Reading a Minibinder Against a Bacterial Receiver Domain, One Substitution at a Time

The target is a response regulator receiver domain protein from Bacteriovorax sp. BSW11_IV. Receiver domains are the switch modules of bacterial two-component signalling, typically controlled by phosphorylation. Every structure and every binding outcome described here is computed; none has been measured in a lab.

Target sequence: MRQGPALMKKIYFIERDRFLREFYEGFGKKYGVECYTDDSGIESTYIIKDMAPDVISLDVKTAIEVGLDEMMNVLNEEVISQIPVVLIQNPDEDLPEVLAKRAKKVLVRPLAIERLIDDLLE

The binder is a 69-residue minibinder.

Starting design: QKKIDPKRVLRELEKRMGKEEFDKAVKRQNLKFDFTNEDHFVLFIQVMFPGEDEEEVPEKLLIFLERLQ

The two are predicted to dock like this:
């Protein structure tokens, strides 16, 4: 039943939707998880590396709107490339192959709040 | 932890918005989280408005939804 040594899990959300970013911030407070939200991920390599998140949660629509080349430059940066990526997509959304190859897992909306920590970190 | 009655919160929200606007707002957000699941809705409220009195939740939720527009 015991978690490992009292290490706080850290999640970096890349998400353009303001409703979801506000939810993720409250989510972190409620469950004792350090959450950072970013509406683009672009030019955020310093922040991501400084935080050293356990996982990057990437909204697929956000990645496409920002630009896949620019997004992949961030995700494949030498240090950041070691961080697992979980993609979040809408049900009928096409999944670009470059994102699928980089990610360990894909979650499809609507998301189950009670499962979100497990879905992101396991 | 204070228990929230999701049916009462949703009825009060509907009364304040009117049925048409309430249905539109719920449909828009159901693509993200399934609000028809009452346990799921309670979790959402607890995340967004922790520790708030149940009677204050409908107004706070209304304000939140209006700011998203």
């Amino acid at each position: 039943m015991r978690q490992g040594p009292a290490l706080m899990k850290k999640i970096y959300f890349i998400e353009r939707d303001r409703f979801l970013r506000e939810f993720y911030e409250g989510f972190g407070k409620k469950y004792g998880v350090e959450c950072y939200t970013d509406d683009s991920g672009i030019e955020s390599t310093y922040i991501i590396k400084d935080m050293a998140p356990d996982v990057i949660s990437l909204d697929v629509k956000t990645a496409i709107e920002v630009g896949l080349d620019e997004m992949m430059n961030v995700l494949n940066e030498e240090v950041i490339s070691q961080i697992p990526v979980v993609l979040i997509q809408n049900p009928d959304e096409d999944l670009p192959e470059v994102l699928a190859k980089r990610a360990k897992k894909v979650l499809v909306r609507p998301l189950a709040i009670e499962r979100l920590i497990d879905d992101l970190l396991e | 932890q204070k228990k929230i009655d999701p049916k009462r919160v949703l009825r009060e929200l509907e009364k304040r918005m009117g049925k048409e606007e309430f249905d539109k707002a719920v449909k828009r957000q159901n693509l993200k989280f399934d609000f028809t699941n009452e346990d799921h809705f309670v979790l959402f409220i607890q995340v967004m408005f922790p520790g708030e009195d149940e009677e204050e939740v409908p107004e706070k939720l209304l304000i939140f939804l209006e700011r998203l527009q």

In the predicted complex, the starting design lies against a target helix running from R18 to Y31, and against the stretch from R109 to E114. The binder's helix 3 supplies L43, F44, V47 and M48, which line up along the target helix and reach I113 and E114. The loop before it carries K32 and F33, helix 2 adds Q29, and helix 4 adds F64. Near the binder's end, R67 forms a salt bridge with target E22 and L68 touches target F19. The surface is mixed: greasy residues such as F19, L20, F23 and I113 sit among charged ones such as D17, E22 and K30.

Each design below is compared with the working design, meaning the best one so far.

1. Does F33Y disrupt the binder's association with the target? F33 sits in the loop before helix 3, nestled among target residues F19, L20, F23, L111 and I113. Yes, the prediction is that association is disrupted, by a plain margin, so F33 stays. The model finds no placement for Y33 that can be trusted, so there are no new contacts to read. A likely reason is that tyrosine brings a polar hydroxyl into a mostly nonpolar cluster.

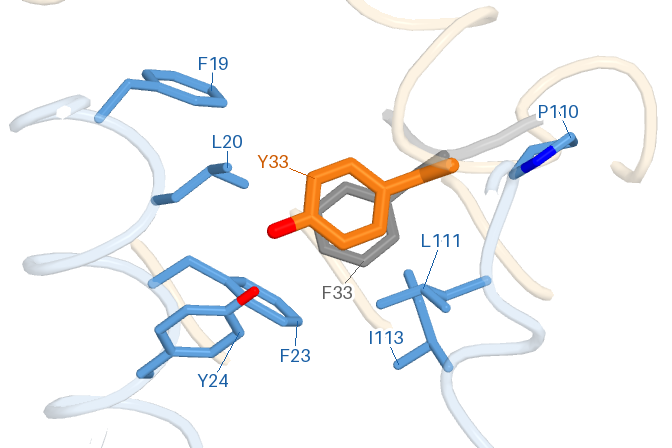
Close-up of F33Y, with the old side chain in gray, the new one in orange and target residues including F19, L20, F23 and I113 in blue. Each close-up shows one of several predicted models, with close polar atoms joined by dashes; a bond that most other predictions lack is treated as absent in the text.

2. Does joining F33Y with F44W undermine what the working design already does well against the target? F33 fills the cluster just described, and F44, on helix 3, rests against target F19 and F23. Yes, it is predicted to undermine it badly. The complex is not modelled reliably, which leaves the new contacts unknown. Tryptophan is larger than phenylalanine and may crowd this spot, but the pair doesn't show how much of the loss belongs to it. Both phenylalanines remain.

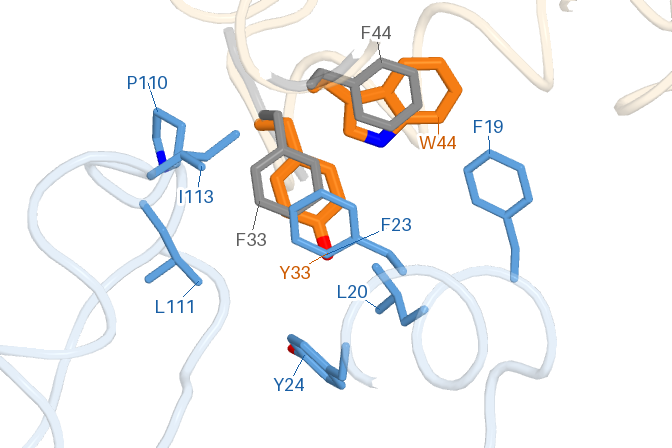
Close-up of F33Y and F44W near target residues F19, L20, F23 and I113.

3. Would a variant carrying L31Q and D34I hurt the binder's grip on the target? L31, at the end of helix 2, only grazes target R109 and P110, and D34, in the loop, has an equally light touch on target P110. Yes, predicted binding is plainly weaker, and neither substitution is kept. No dependable pose emerges, and with so little contact to begin with, the interface doesn't explain the drop or say which change matters more.

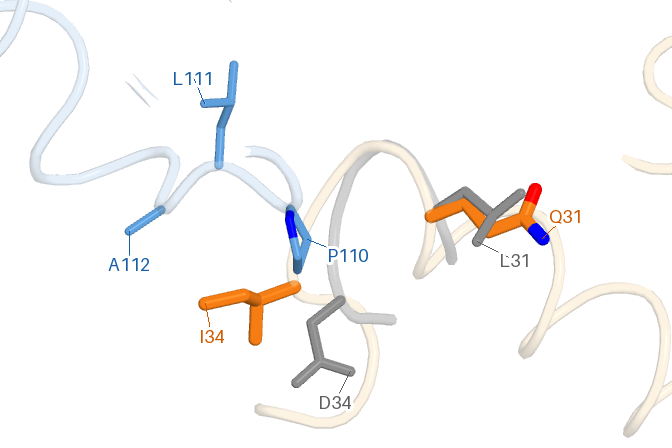
Close-up of L31Q and D34I near target residues P110, L111 and A112.

4. Does binding survive L43K plus F44L intact? On helix 3, L43 lies against target I113 and E114, while F44 covers target F19 and F23. No, it is expected to weaken by a large margin, and the working design is unchanged. The prediction gives no trustworthy position for either new side chain. Lysine puts a charge where leucine had met nonpolar I113, and leucine is smaller than phenylalanine; either could contribute, and the pair can't separate them.

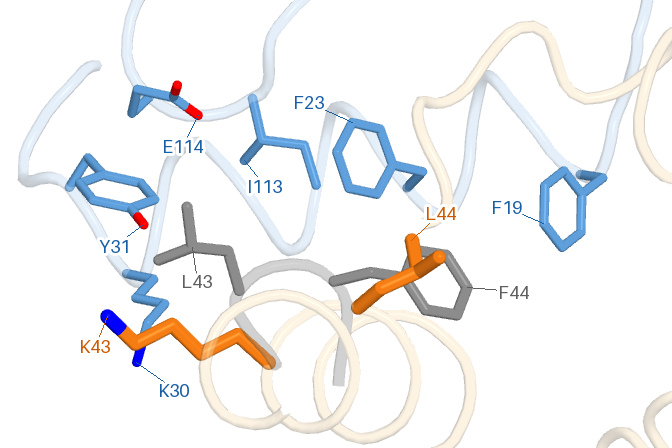
Close-up of L43K and F44L near target residues F19, F23, K30, I113 and E114.

5. Beneficial, detrimental or neutral: which label suits L43Y? This is the same L43 that sits against target I113 and E114. Detrimental, by a plain margin in the prediction, so the leucine stays. Where Y43 would settle is unclear. Tyrosine is both bulkier and more polar than leucine, and one or both traits may fit poorly beside I113.

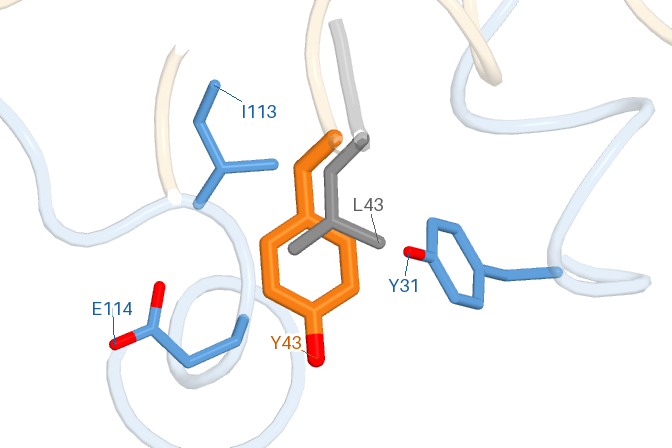
Close-up of L43Y near target residues Y31, I113 and E114.

6. Suppose someone is deciding whether to order the variant with M48V and F64I: does it bind better or worse than the working design? M48, on helix 3, touches target E22 and F23; F64, on helix 4, touches target F19 and E22. Worse, and by a large predicted margin, so neither change is adopted. The new pose is too uncertain to interpret. Both replacements are smaller, so lost coverage of the target helix is a plausible cause, though the two effects are tangled together.

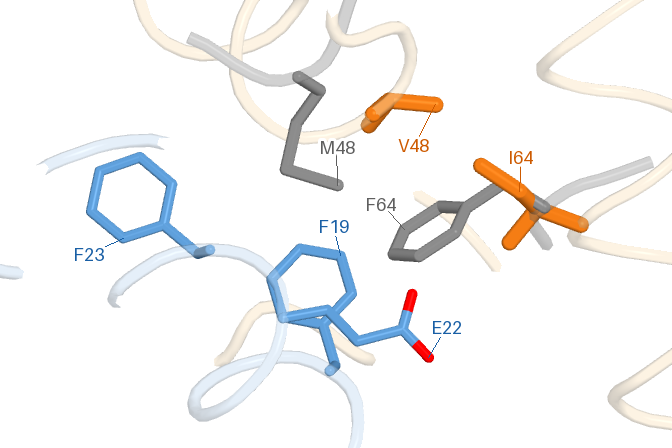
Close-up of M48V and F64I, laid onto the earlier design's pose, near target residues F19, E22 and F23.

7. Does pairing F33Y with R67W disrupt the binder's association with the target? F33 holds its loop cluster, while R67, near the binder's end, forms a salt bridge with target E22 despite sitting close to the like-charged target R18. Yes, association is predicted to be severely disrupted, a bigger loss than F33Y alone produced. Both original residues stay. The contacts can't be read with confidence, but tryptophan has no charge with which to replace the salt bridge.

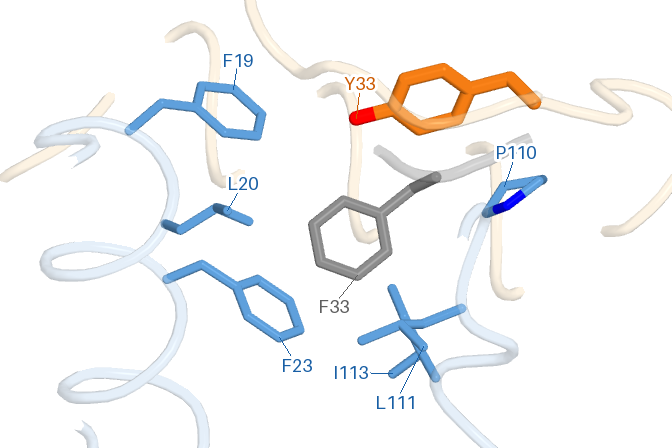
Close-up of F33Y, laid onto the earlier design's pose, near target residues F19, L20, F23, L111 and I113.

8. Does combining Q29L with K32M undermine what the working design already does well against the target? Q29, on helix 2, rests on target F19. K32, in the loop, forms a salt bridge with target D17, lies against target F19 and L20, and shares a backbone-to-backbone hydrogen bond with target L111. No, it builds on it, with a large predicted gain, and both substitutions carry forward. L29 still meets F19; M32 keeps everything but the salt bridge. Elsewhere, binder D34 gains a backbone-to-backbone hydrogen bond with L111, L43 reaches target K30 and F44 reaches target I113, while F33 lets go of F19 and L111. Nonpolar side chains probably suit F19 and L20 better, though credit can't be divided between the two.

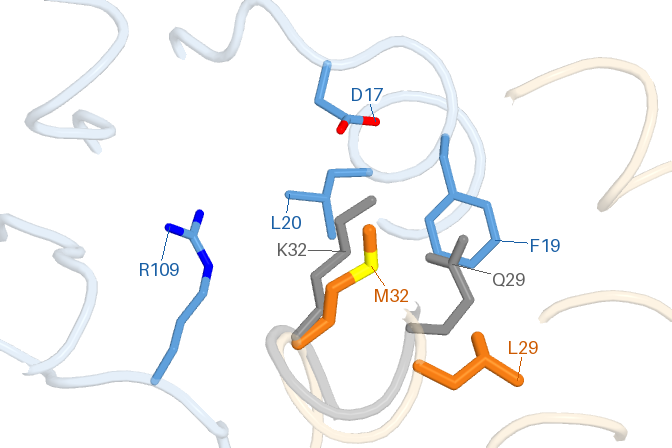
Close-up of Q29L and K32M near target residues D17, F19, L20 and R109.

9. Would the F64A variant hurt the binder's grip on the target? F64 covers target F19 and E22 from helix 4. No, it is predicted to improve it plainly, and A64 joins the working design. The alanine keeps only F19, but binder M48 and L65 now touch F19 too, while binder Q46 loses a hydrogen bond to target K30. The smaller side chain may make room for those neighbours.

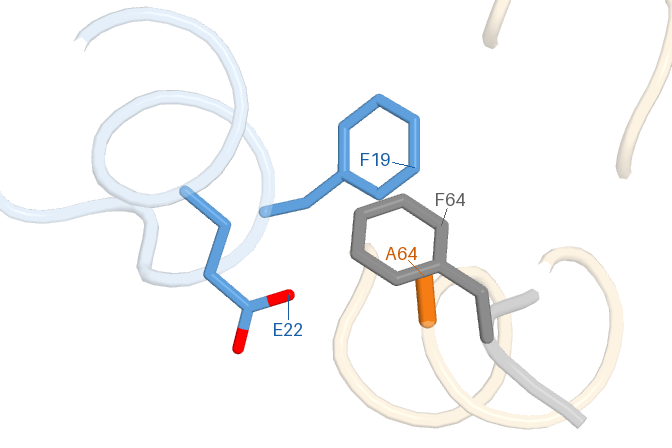
Close-up of F64A near target residues F19 and E22.

10. Does binding survive F33K together with D34L intact? F33 now touches target L20, F23 and I113, and D34 contributes its backbone-to-backbone hydrogen bond with target L111. No, the model expects it to weaken greatly, and both residues are left as they were. No firm pose supports a contact-by-contact account. Lysine's charge is a likely poor match for F33's nonpolar surroundings; what D34L does by itself stays open.

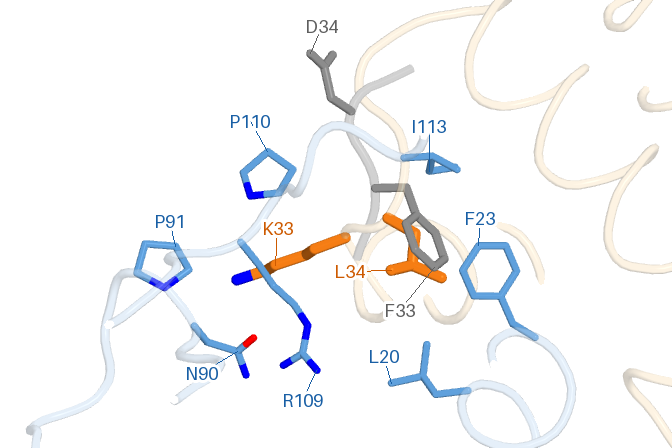
Close-up of F33K and D34L near target residues L20, F23, P110 and I113.

11. Which label fits M32L with D34I: beneficial, detrimental or neutral? M32 lies on target F19 and L20, and both M32 and D34 have backbone-to-backbone hydrogen bonds with target L111. Beneficial, by a plain predicted margin, and both carry forward. L32 keeps all of M32's contacts. I34 keeps the hydrogen bond and adds side-chain contact with target P110, L111 and A112, which suggests that a nonpolar residue can use this patch in a way aspartate did not.

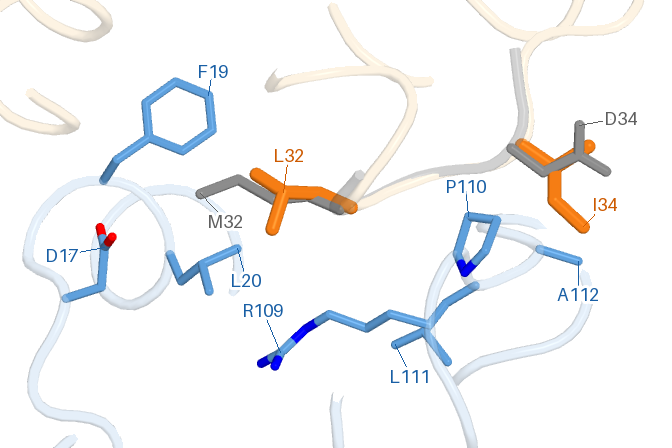
Close-up of M32L and D34I near target residues F19, L20, P110, L111 and A112.

12. Is the variant with F44L and V47I a better or worse one to order than the working design? F44 touches target F19, F23 and I113; V47, also on helix 3, touches target F23, G26, F27 and K30. Neither: predicted binding is about the same, and the working design keeps F44 and V47. L44 loses F19 but holds F23 and I113, and I47 repeats V47's contacts. That largely preserved contact set fits the flat result.

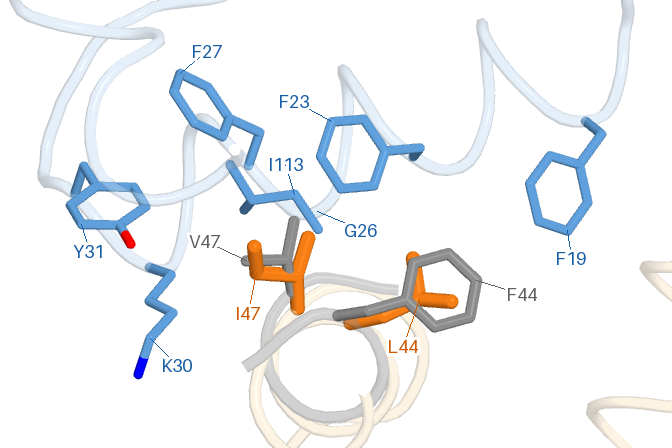
Close-up of F44L and V47I near target residues F19, F23, F27, K30 and I113.

13. Does M48V, made alone, disrupt the binder's association with the target? M48 now spans target F19, E22 and F23. Yes, association is predicted to be strongly disrupted, so M48 stays. V48 keeps only a marginal touch on F23. Valine is shorter than methionine and probably can't cover the same ground.

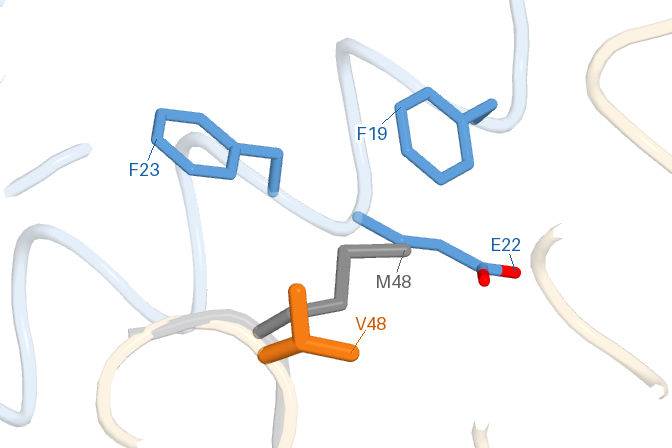
Close-up of M48V near target residues F19, E22 and F23.

14. Does trading sizes, with F33L and L43F together, undermine what the working design already does well against the target? F33 meets target L20, F23 and I113, and L43 meets target K30, I113 and E114. Yes, the predicted damage is large, and neither change is kept. The modelled arrangement is too doubtful to show new contacts. Both residues stay nonpolar, so polarity is an unlikely culprit; size and shape may matter, but the share of each is unresolved.

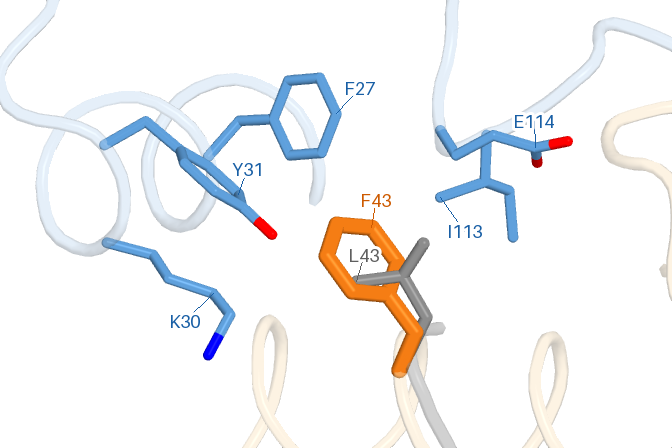
Close-up of L43F near target residues F27, K30, Y31, I113 and E114.

15. Would a variant with L32V and P50R hurt the binder's grip on the target? L32 covers target F19 and L20 and has its backbone-to-backbone hydrogen bond with L111; P50, in the loop after helix 3, touches target K29. Yes, binding is predicted to be far weaker, so L32 and P50 remain. V32 keeps the hydrogen bond but loses F19 and L20, perhaps because it is smaller. R50's side chain gains a hydrogen bond to K29's backbone and touches K29 and K30, but sits near K30's like charge. The backbone of binder Q69 also gains a hydrogen bond to target D17. These additions evidently don't compensate.

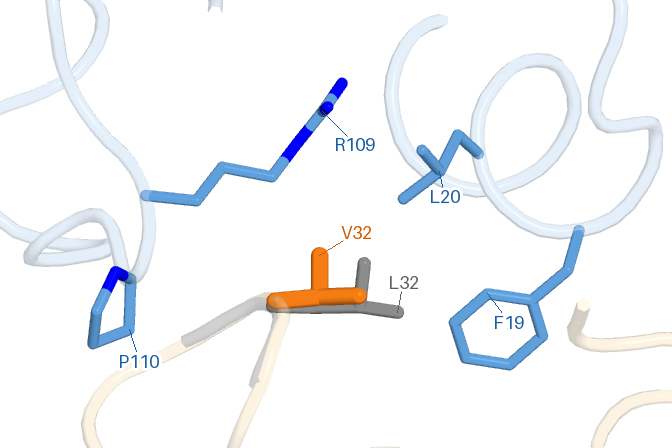
Close-up of L32V near target residues F19, L20, R109 and P110.

16. Does binding survive L32M with F33I intact? L32 and F33 hold the contacts already described, between them reaching target F19, L20, F23, L111 and I113. No, a large weakening is predicted, and both stay. M32 keeps L20 but loses F19 and the hydrogen bond with L111; I33 loses I113. Binder H40 gains a hydrogen bond to target E114, while L43 loses E114 and F44 loses I113. Since M32 served well earlier beside F33, the smaller, non-aromatic I33 is a reasonable suspect, not a proven one.

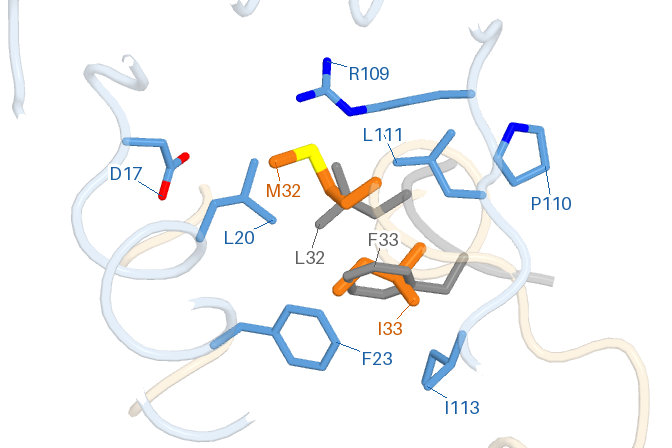
Close-up of L32M and F33I near target residues L20, F23, L111 and I113.

17. Should V47I plus L68K be labelled beneficial, detrimental or neutral? V47 touches target F23, G26, F27 and K30, and L68, near the binder's end, touches target F19. Beneficial, by a plain predicted margin, and both are carried forward. I47 keeps V47's contacts and adds target Y31, plausibly thanks to its extra bulk. K68 leaves F19 and only skims target R18. Meanwhile, binder R28 gains a salt bridge with target D17 and contact with F19, F35 reaches I113, and L43 gives up K30. How much L68K contributes is unclear.

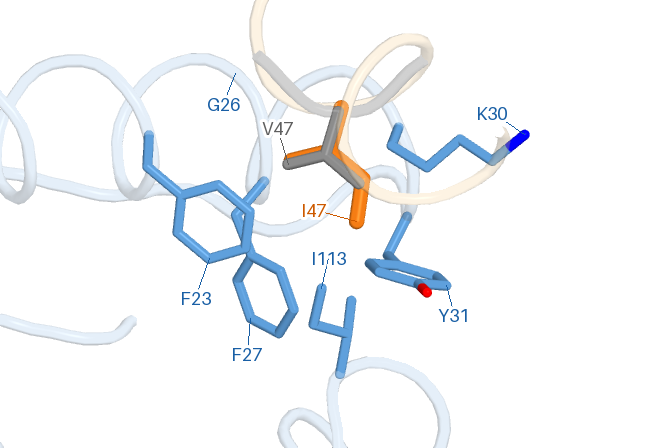
Close-up of V47I near target residues F23, G26, F27, K30 and Y31.

The working design at this point is the best overall, and is predicted to bind far better than the start. It carries Q29L, K32L, D34I, V47I, F64A and L68K.

Final design: QKKIDPKRVLRELEKRMGKEEFDKAVKRLNLLFIFTNEDHFVLFIQIMFPGEDEEEVPEKLLIALERKQ

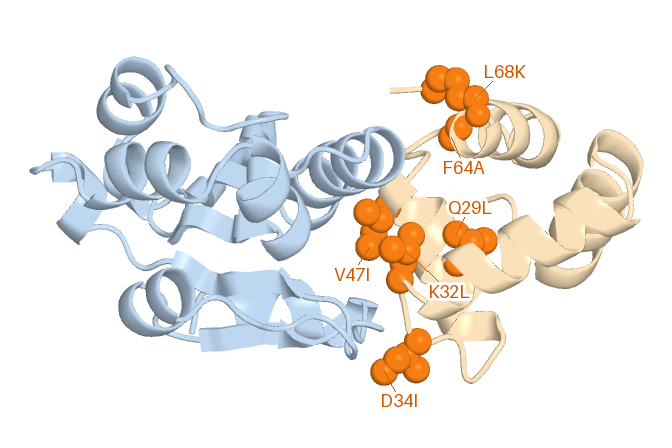
The whole final complex, with the target in pale blue, the binder in pale orange and the side chains that differ from the start as orange spheres.

What does this target want from a binder? The predictions favor a nonpolar core with charges placed at its edges. Position 33 is best left as phenylalanine: tyrosine alone was predicted to be worse, and lysine, leucine and isoleucine all appeared in losing pairs. Position 48 wants methionine's reach, since valine alone cost a great deal. Position 43 favors leucine; tyrosine alone lost ground, and lysine and phenylalanine fell in losing pairs.

At position 32, leucine or methionine can cover F19 and L20, while valine lost that contact. Leucine at 29 and isoleucine at 34 came in with winning pairs, though isoleucine at 34 also appeared in an early losing one, so its value may depend on its neighbours. Position 47 accepts valine or isoleucine, and position 44 seems to tolerate leucine in at least one setting. At 64, small alanine beats phenylalanine.

For charge, the final model pairs binder R28 with target D17 and binder R67 with target E22. The things to avoid are polar or charged side chains facing F23 and I113, short ones where M48 must reach, and, more tentatively, added positive charge near K30.